Mutating a helical minibinder against parvalbumin

The surface of parvalbumin covered by this binder is largely helical, with a hydrophobic stretch near the C terminus and several acidic side chains alongside it. The starting binder was a 77-residue miniprotein that met this surface with three helices.

Target sequence: MSLASILPAEAIGNAIRECQAPESFCHKKFFQLCGLTSKSPQDVKVIFSILDNDGSGFIEEEELKFFLQRFSPNARILTENETKKFLLAADEDNDGKIGAEGFSTNILLLEINFL

Starting binder sequence: SIPMRFFRILKFILRLARREGWSPREIYRALEILLEIMEDVLENASEEEMSPEEREEFRDLIRILRRILRRIRRAMQ

A model of the two together, with the target as the first chain:
Amino acid sequence: MSLASILPAEAIGNAIRECQAPESFCHKKFFQLCGLTSKSPQDVKVIFSILDNDGSGFIEEEELKFFLQRFSPNARILTENETKKFLLAADEDNDGKIGAEGFSTNILLLEINFL
Amino acid sequence: SIPMRFFRILKFILRLARREGWSPREIYRALEILLEIMEDVLENASEEEMSPEEREEFRDLIRILRRILRRIRRAMQ
Repeated sequence: MSLASILPAEAIGNAIRECQAPESFCHKKFFQLCGLTSKSPQDVKVIFSILDNDGSGFIEEEELKFFLQRFSPNARILTENETKKFLLAADEDNDGKIGAEGFSTNILLLEINFL
Repeated sequence: SIPMRFFRILKFILRLARREGWSPREIYRALEILLEIMEDVLENASEEEMSPEEREEFRDLIRILRRILRRIRRAMQ
């Protein structure tokens, strides 16, 4: 299953364009632009499985910096600061990695303004 | 399916809360009630009402809702 079967290519393109500059990546904005906030829990799990390239069940910091490249192969590598901010926001268990439940939780939390 | 129905209810509550400008306390109370209902459904649903696979999906959703409640509670402090 590829990301294009779940997320519109135009939405992915728009999301990548909005974060091309170093330090311009915001995971909340990216998730909204690429359409993740509109997906079912099953679709979110499939997307997570595609992002979890080595099948470990987790996305670790060293994998996370390549996040944009999973959506567009020519995309930039996230800066260290962007990567750490993203991990901090999505690492619900504080174990240094992002699990499927933490990923899904983060997407749902985007519906709530004060978080 | 039961998990999908409750997922749609959860999304509806979150979107309504955002649109109406609910306080963290109001959101917490609403989601707490939803969680209580979901836990009751999980305990009482027959295998005909919810397959073993659907039951696991529902448990996953319950865990996610608990995580959301923890985040809201921290925001209220």

All structures, and all judgments of stronger, weaker or unchanged binding, were computed rather than measured. Each variant carried one mutation in the current lead, the best binder up to that point. Residues below belong to the binder unless assigned to the target.

1. The serine 23 to threonine variant's predicted grip on the target was about as tight as before. Neither side chain made a steady target contact from this loop position, and the starting design remained the current lead.

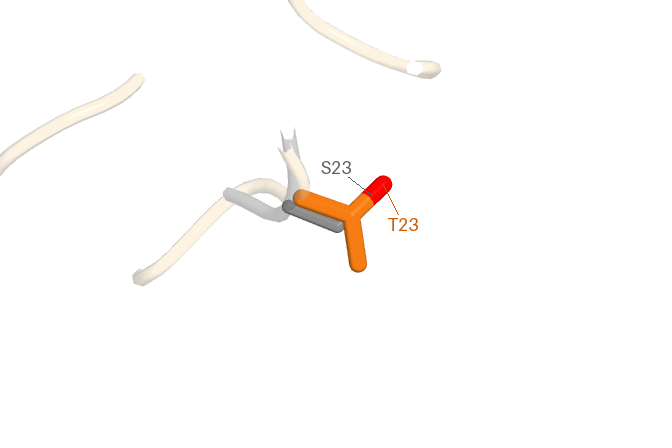
Serine 23 to threonine, with the old side chain gray and the new one orange; target residues, blue in close-ups, are too distant to appear here. The close-ups each come from a single predicted structure, whose polar contacts are dashed; the discussion ignores those that don't recur across predictions.

2. With arginine 67 to aspartate, modelled binding worsened sharply. Arg67, in helix 3, had formed salt bridges with target Asp93 and Glu101 and rested against target Thr105. The variant could not be placed reliably and was discarded. A carboxylate was probably repelled by this acidic patch.

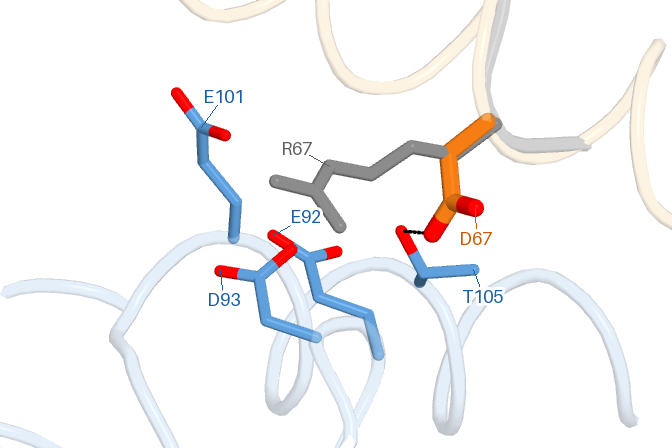
Arginine 67 to aspartate, beside target Glu92, Asp93, Glu101 and Thr105.

3. Mutating arginine 63 to methionine rendered the binder less sticky in the prediction. Arg63, also in helix 3, had both lain against target Glu101 and paired with its charge. No dependable binding geometry emerged for the variant, perhaps because methionine cannot form that salt bridge. Arg63 stayed.

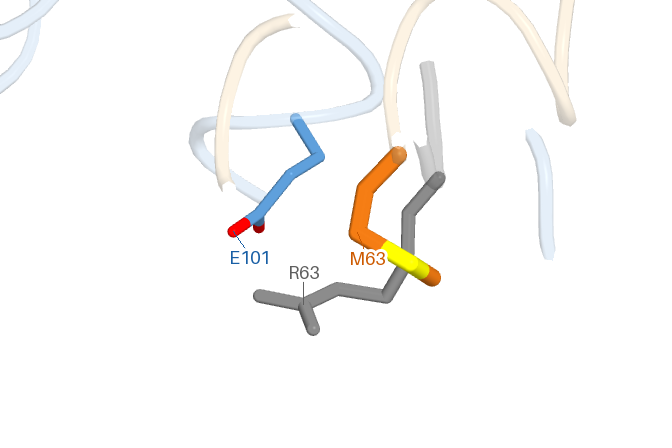
Arginine 63 to methionine, beside target Glu101.

4. Per the model, isoleucine 27 to threonine probably boosted affinity. This helix 2 position packed against target Phe114 before and after, so the contacts did not explain the advantage of the smaller, more polar side chain. The variant became the current lead.

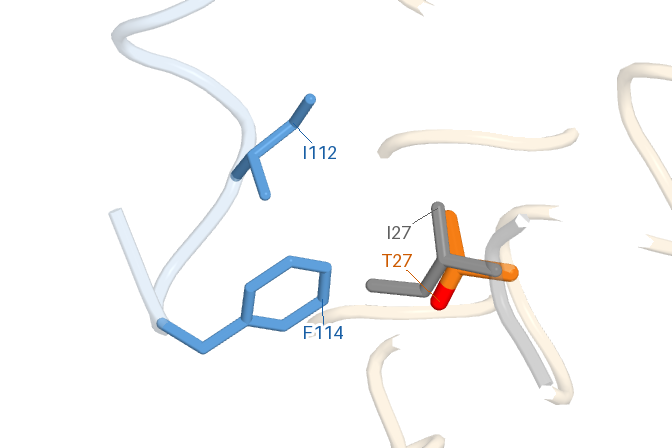
Isoleucine 27 to threonine, near target Ile112 and Phe114.

5. For arginine 18 to glycine, the computed verdict was essentially unaffected binding. Arg18, in helix 1, had hydrogen-bonded to the backbone of target Leu110, whereas Gly18 made a backbone hydrogen bond to target Asn113. Elsewhere, Arg15 gained packing against target Glu111 and Glu57 lost it against target Gln42. These exchanges may have balanced out, and the mutation was not kept.

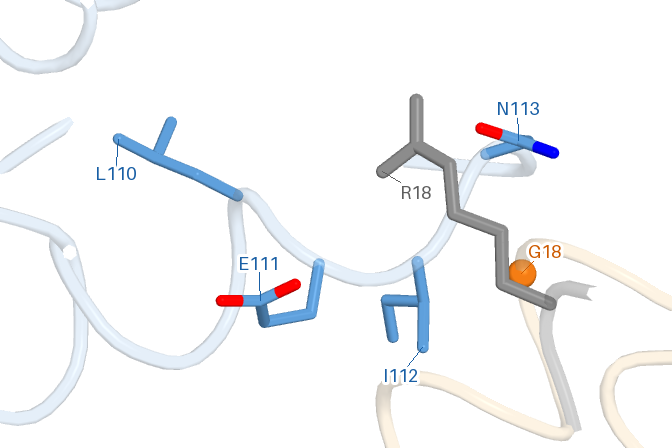
Arginine 18 to glycine, with target Leu110 through Asn113.

6. The arginine 18 to tyrosine variant's predicted grip was far looser. Tyr18 lay against target Asn113, giving up the hydrogen bond to target Leu110. Since glycine had been tolerated, a poorly accommodated ring was a likelier cause than the missing arginine. The current lead stood.

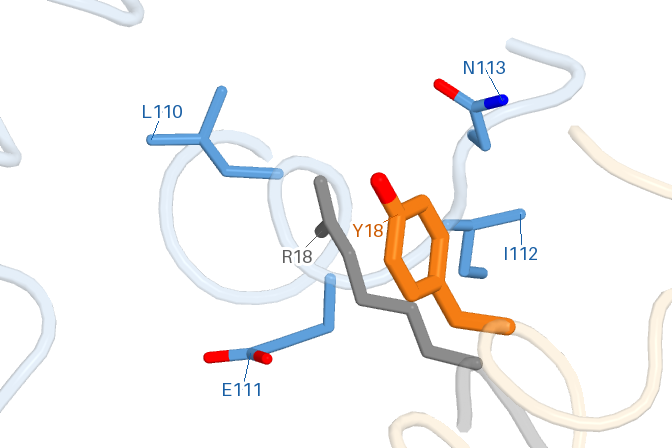
Arginine 18 to tyrosine, with target Leu110 through Asn113.

7. With arginine 63 to lysine, computed binding worsened. Lys63 preserved the salt bridge to target Glu101 but not the packing against it. Charge alone seemed insufficient, perhaps because lysine lacks the broad, flat guanidinium group, and arginine was retained.

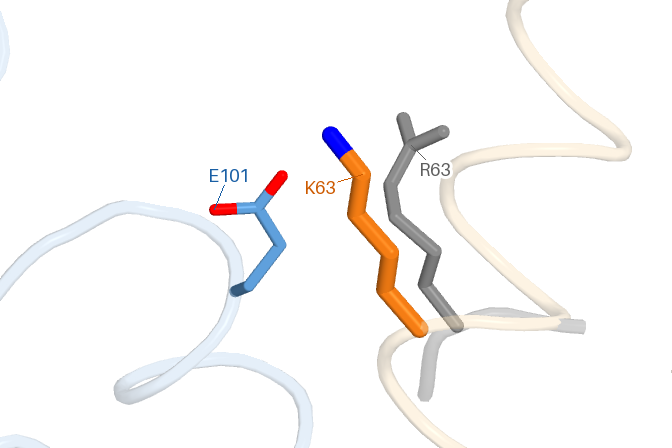
Arginine 63 to lysine, beside target Glu101.

8. Mutating arginine 63 to tyrosine made the modelled binder much less sticky. Tyr63 packed against target Glu101 without pairing with its charge, and Arg67 also lost its bridge to that residue. The variant was dropped. Together, the substitutions suggested that position 63 benefited from charge and packing combined.

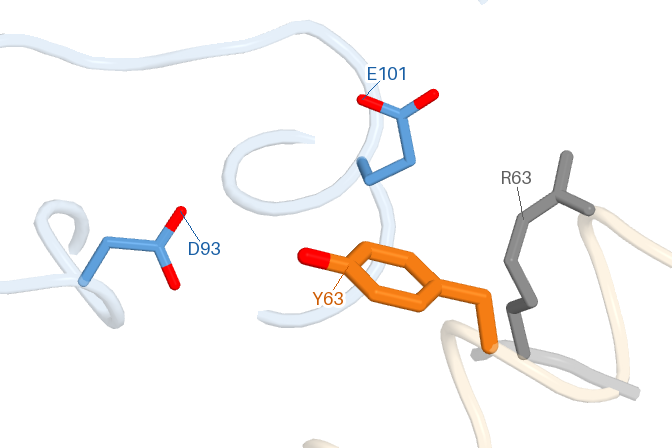
Arginine 63 to tyrosine, near target Asp93 and Glu101.

9. According to the model, phenylalanine 7 to glutamine probably lowered affinity greatly. From helix 1, Phe7 had covered target Ser40, Pro41 and Leu108. The variant's position on the target was uncertain, but a flexible polar amide would plausibly replace the ring poorly on this mostly nonpolar patch. Phe7 was kept.

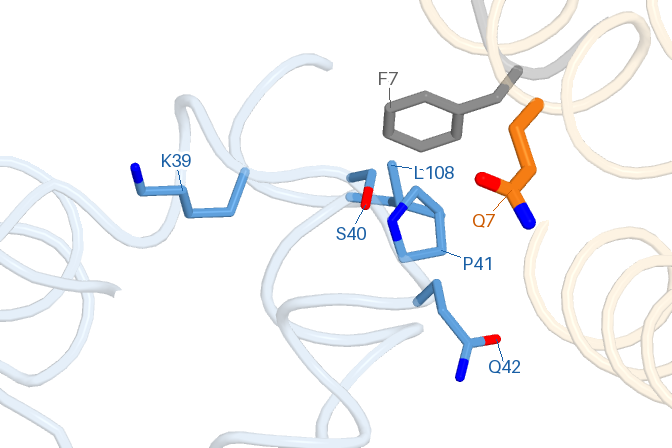
Phenylalanine 7 to glutamine, with target Lys39 through Gln42 and Leu108.

10. The prediction for leucine 61 to proline was poorer binding. Neither residue steadily touched the target, yet Lys11 lost its salt bridge to target Glu111, and Glu57 and Ile64 lost their packing against target Gln42 and Ser104, respectively. Met4 gained contact with target Pro41. Proline probably distorted helix 3 and shifted the interface, and it was not adopted.

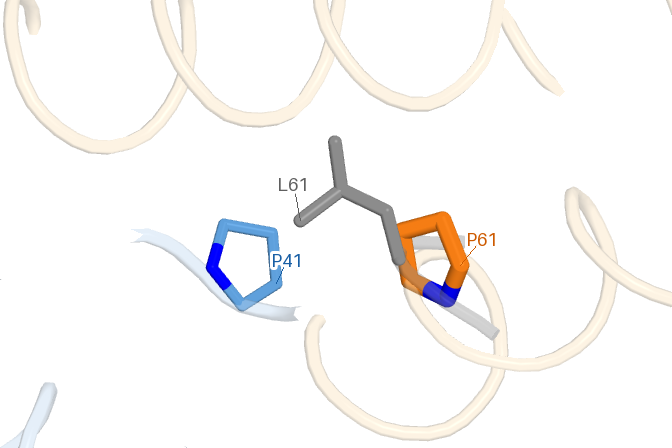
Leucine 61 to proline, with target Pro41.

11. The serine 23 to threonine variant, now made alongside Thr27, had a predicted grip neither appreciably tighter nor looser. Both loop residues merely grazed target Phe114, apparently leaving the extra methyl group little to do. The current lead was unchanged.

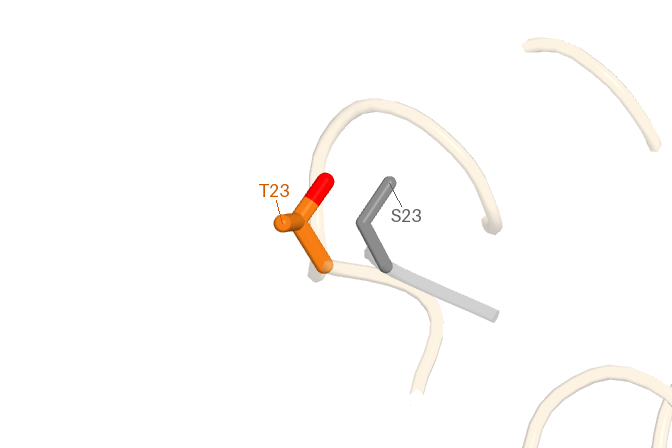
Serine 23 to threonine, with no target residue near enough to be drawn.

12. With aspartate 60 to serine, modelled binding improved. Asp60, in helix 3, had formed a salt bridge with target Lys45 but sat near the like charge of target Glu101. Ser60 instead hydrogen-bonded to that glutamate, and relief from repulsion probably outweighed the lost bridge. Ile64 also shifted its packing from target Ser104 to target Glu101, Met4 met target Pro41, and Glu57 left target Gln42. The mutation was carried forward.

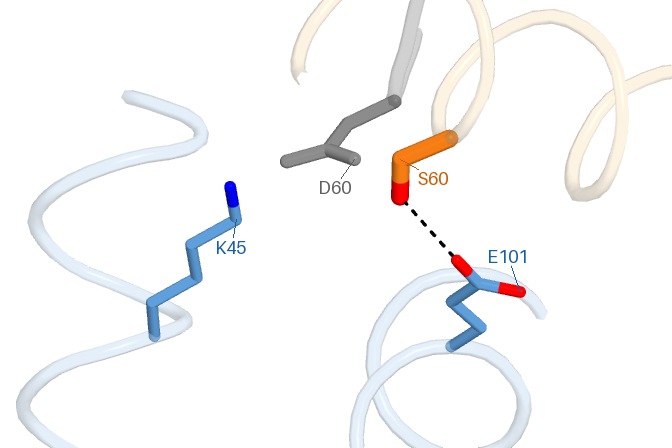
Aspartate 60 to serine, with target Lys45 and Glu101.

13. Mutating lysine 11 to glutamine left the binder less sticky in the calculation. Lys11, in helix 1, had hydrogen-bonded to the backbone of target Thr37, lain along target Leu108 and paired with target Glu111. Gln11 only brushed target Thr37, Lys39 and Leu108, suggesting that reach and charge both mattered. Arg15 took over the backbone hydrogen bond, while Arg67 lost its packing against target Glu101. Lys11 stayed.

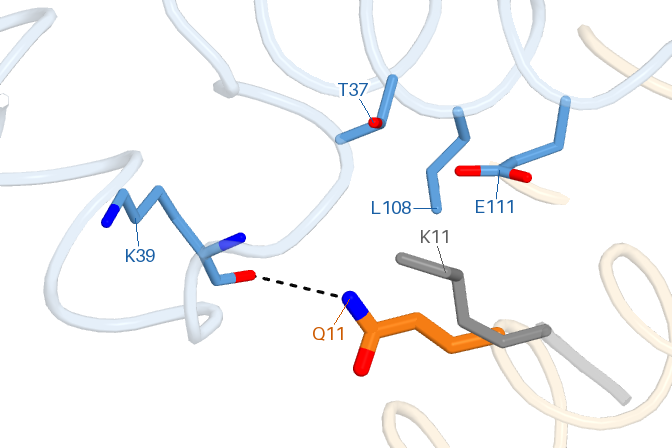
Lysine 11 to glutamine, among target Thr37, Lys39, Leu108 and Glu111.

14. Per the model, isoleucine 72 to tryptophan probably cut affinity severely. Ile72, in helix 3, had touched target Ile112 and Phe114, but Trp72 engaged only the latter. Helix 1 contacts also changed: Met4, Lys11 and Leu14 lost interactions, while Leu10, Arg15 and Arg18 gained others. The bulky indole may have pushed the binder out of register, and the variant was set aside.

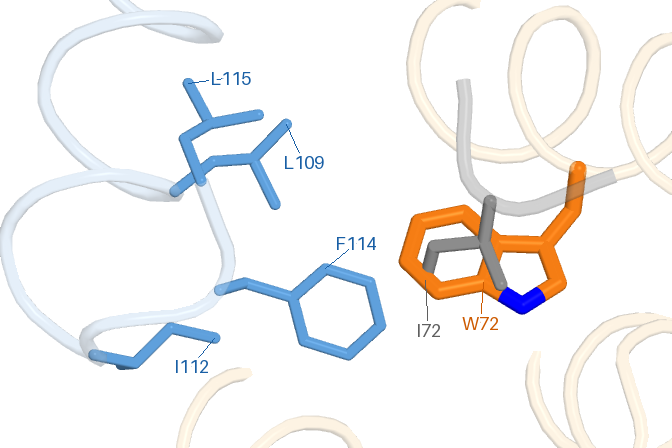
Isoleucine 72 to tryptophan, among target Leu109, Ile112, Phe114 and Leu115.

15. For leucine 14 to lysine, the computed result was far poorer binding. Leu14, in helix 1, had nestled against target Leu108, Glu111 and Ile112. The variant yielded no trustworthy arrangement and was discarded. Burying a charge here was probably costly despite the nearby glutamate.

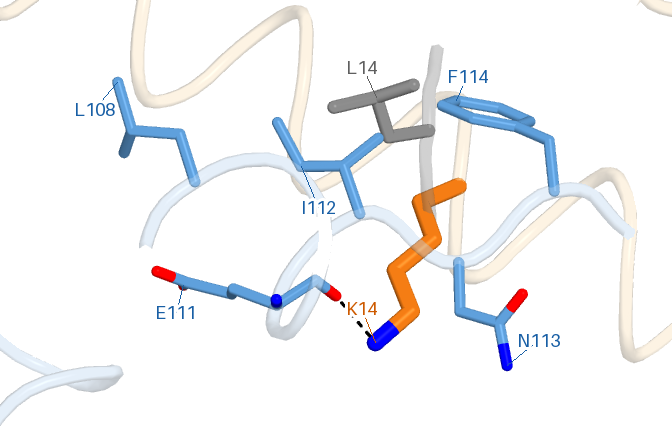
Leucine 14 to lysine, with target Leu108 and Glu111 through Phe114.

16. The leucine 14 to tyrosine variant's expected grip was much looser. Again the binder could not be positioned with confidence, so its new contacts were unknown. The space beside target Leu108 and Ile112 appeared to suit a compact aliphatic side chain, and Leu14 remained.

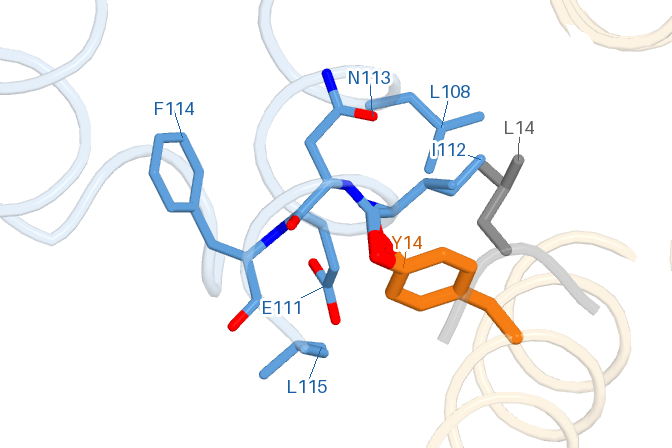
Leucine 14 to tyrosine, with target Leu108 and Glu111 through Leu115.

17. With arginine 8 to tyrosine, predicted binding improved. Arg8, in helix 1, had made no steady target contact, and Tyr8 only skimmed target Ser40, while Arg67 lost its packing against target Glu101. These contacts did not account for the gain. The variant became the current lead.

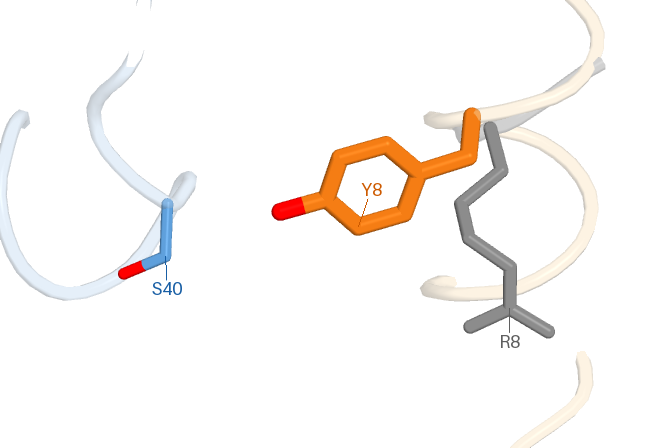
Arginine 8 to tyrosine, near target Ser40.

18. Mutating isoleucine 72 to valine left the modelled binder about as sticky as before. Val72 lost contact with target Ile112 but still met target Phe114, so the site seemed to tolerate trimming better than added bulk. The current lead kept Ile72.

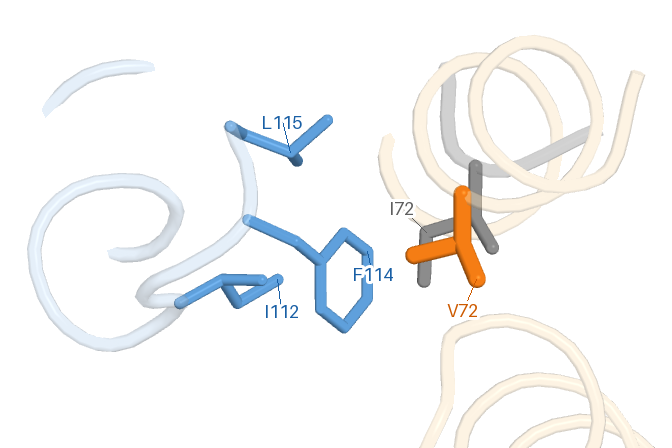
Isoleucine 72 to valine, near target Ile112, Phe114 and Leu115.

19. According to the model, arginine 67 to methionine probably raised affinity. Met67 gave up the salt bridges to target Asp93 and Glu101, kept the contact with target Thr105 and added packing against target Glu92 and Glu101. A flexible, neutral side chain may have fitted against the carbon portions of these residues without the repulsion expected for aspartate. The mutation was kept.

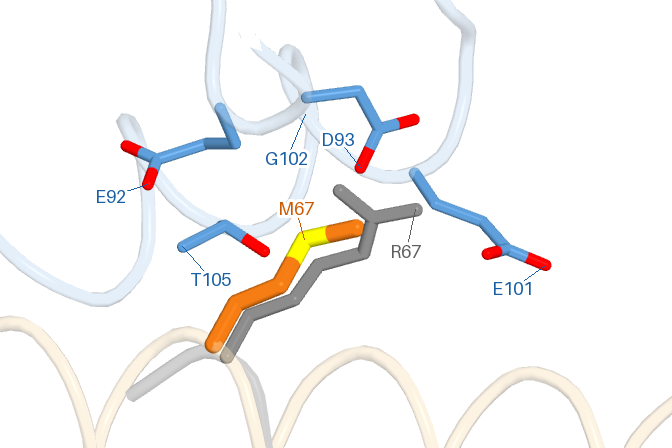
Arginine 67 to methionine, among target Glu92, Asp93, Glu101, Gly102 and Thr105.

The best design overall combined arginine 8 to tyrosine, isoleucine 27 to threonine, aspartate 60 to serine and arginine 67 to methionine. It was predicted to bind far better than the starting design, and its interface was modelled with confidence.

Final binder sequence: SIPMRFFYILKFILRLARREGWSPRETYRALEILLEIMEDVLENASEEEMSPEEREEFRSLIRILRMILRRIRRAMQ

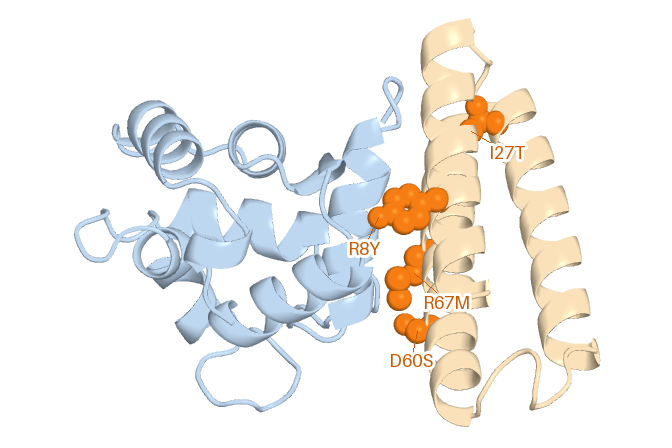
The whole final complex, with the target pale blue, the binder pale orange and the side chains that differ from the start as orange spheres.

On the target's hydrophobic surface, the predictions favored well-fitted nonpolar side chains: aromatic Phe7 against target Pro41 and Leu108, compact Leu14 against target Leu108 and Ile112, and isoleucine or valine at position 72 against target Phe114. Pro24, Ile68 and Ala75 also covered this surface but were not varied. Thr27 and Tyr8 were preferred for reasons the contacts left unclear.

Around the target's acidic residues, the predictions favored positive charge only at particular sites. Lys11 near target Thr37 and Glu111, and Arg63 against target Glu101, combined polar bonds with packing, as did the untested Arg15 and Arg71. Neutral residues did better at position 60, as a small hydrogen-bond donor, and at position 67, as a flexible nonpolar chain. The predictions argued against negative charge near target Glu101, polar replacements at positions 7 and 14, bulky rings at positions 14, 18, 63 and 72, and proline at position 61 within helix 3.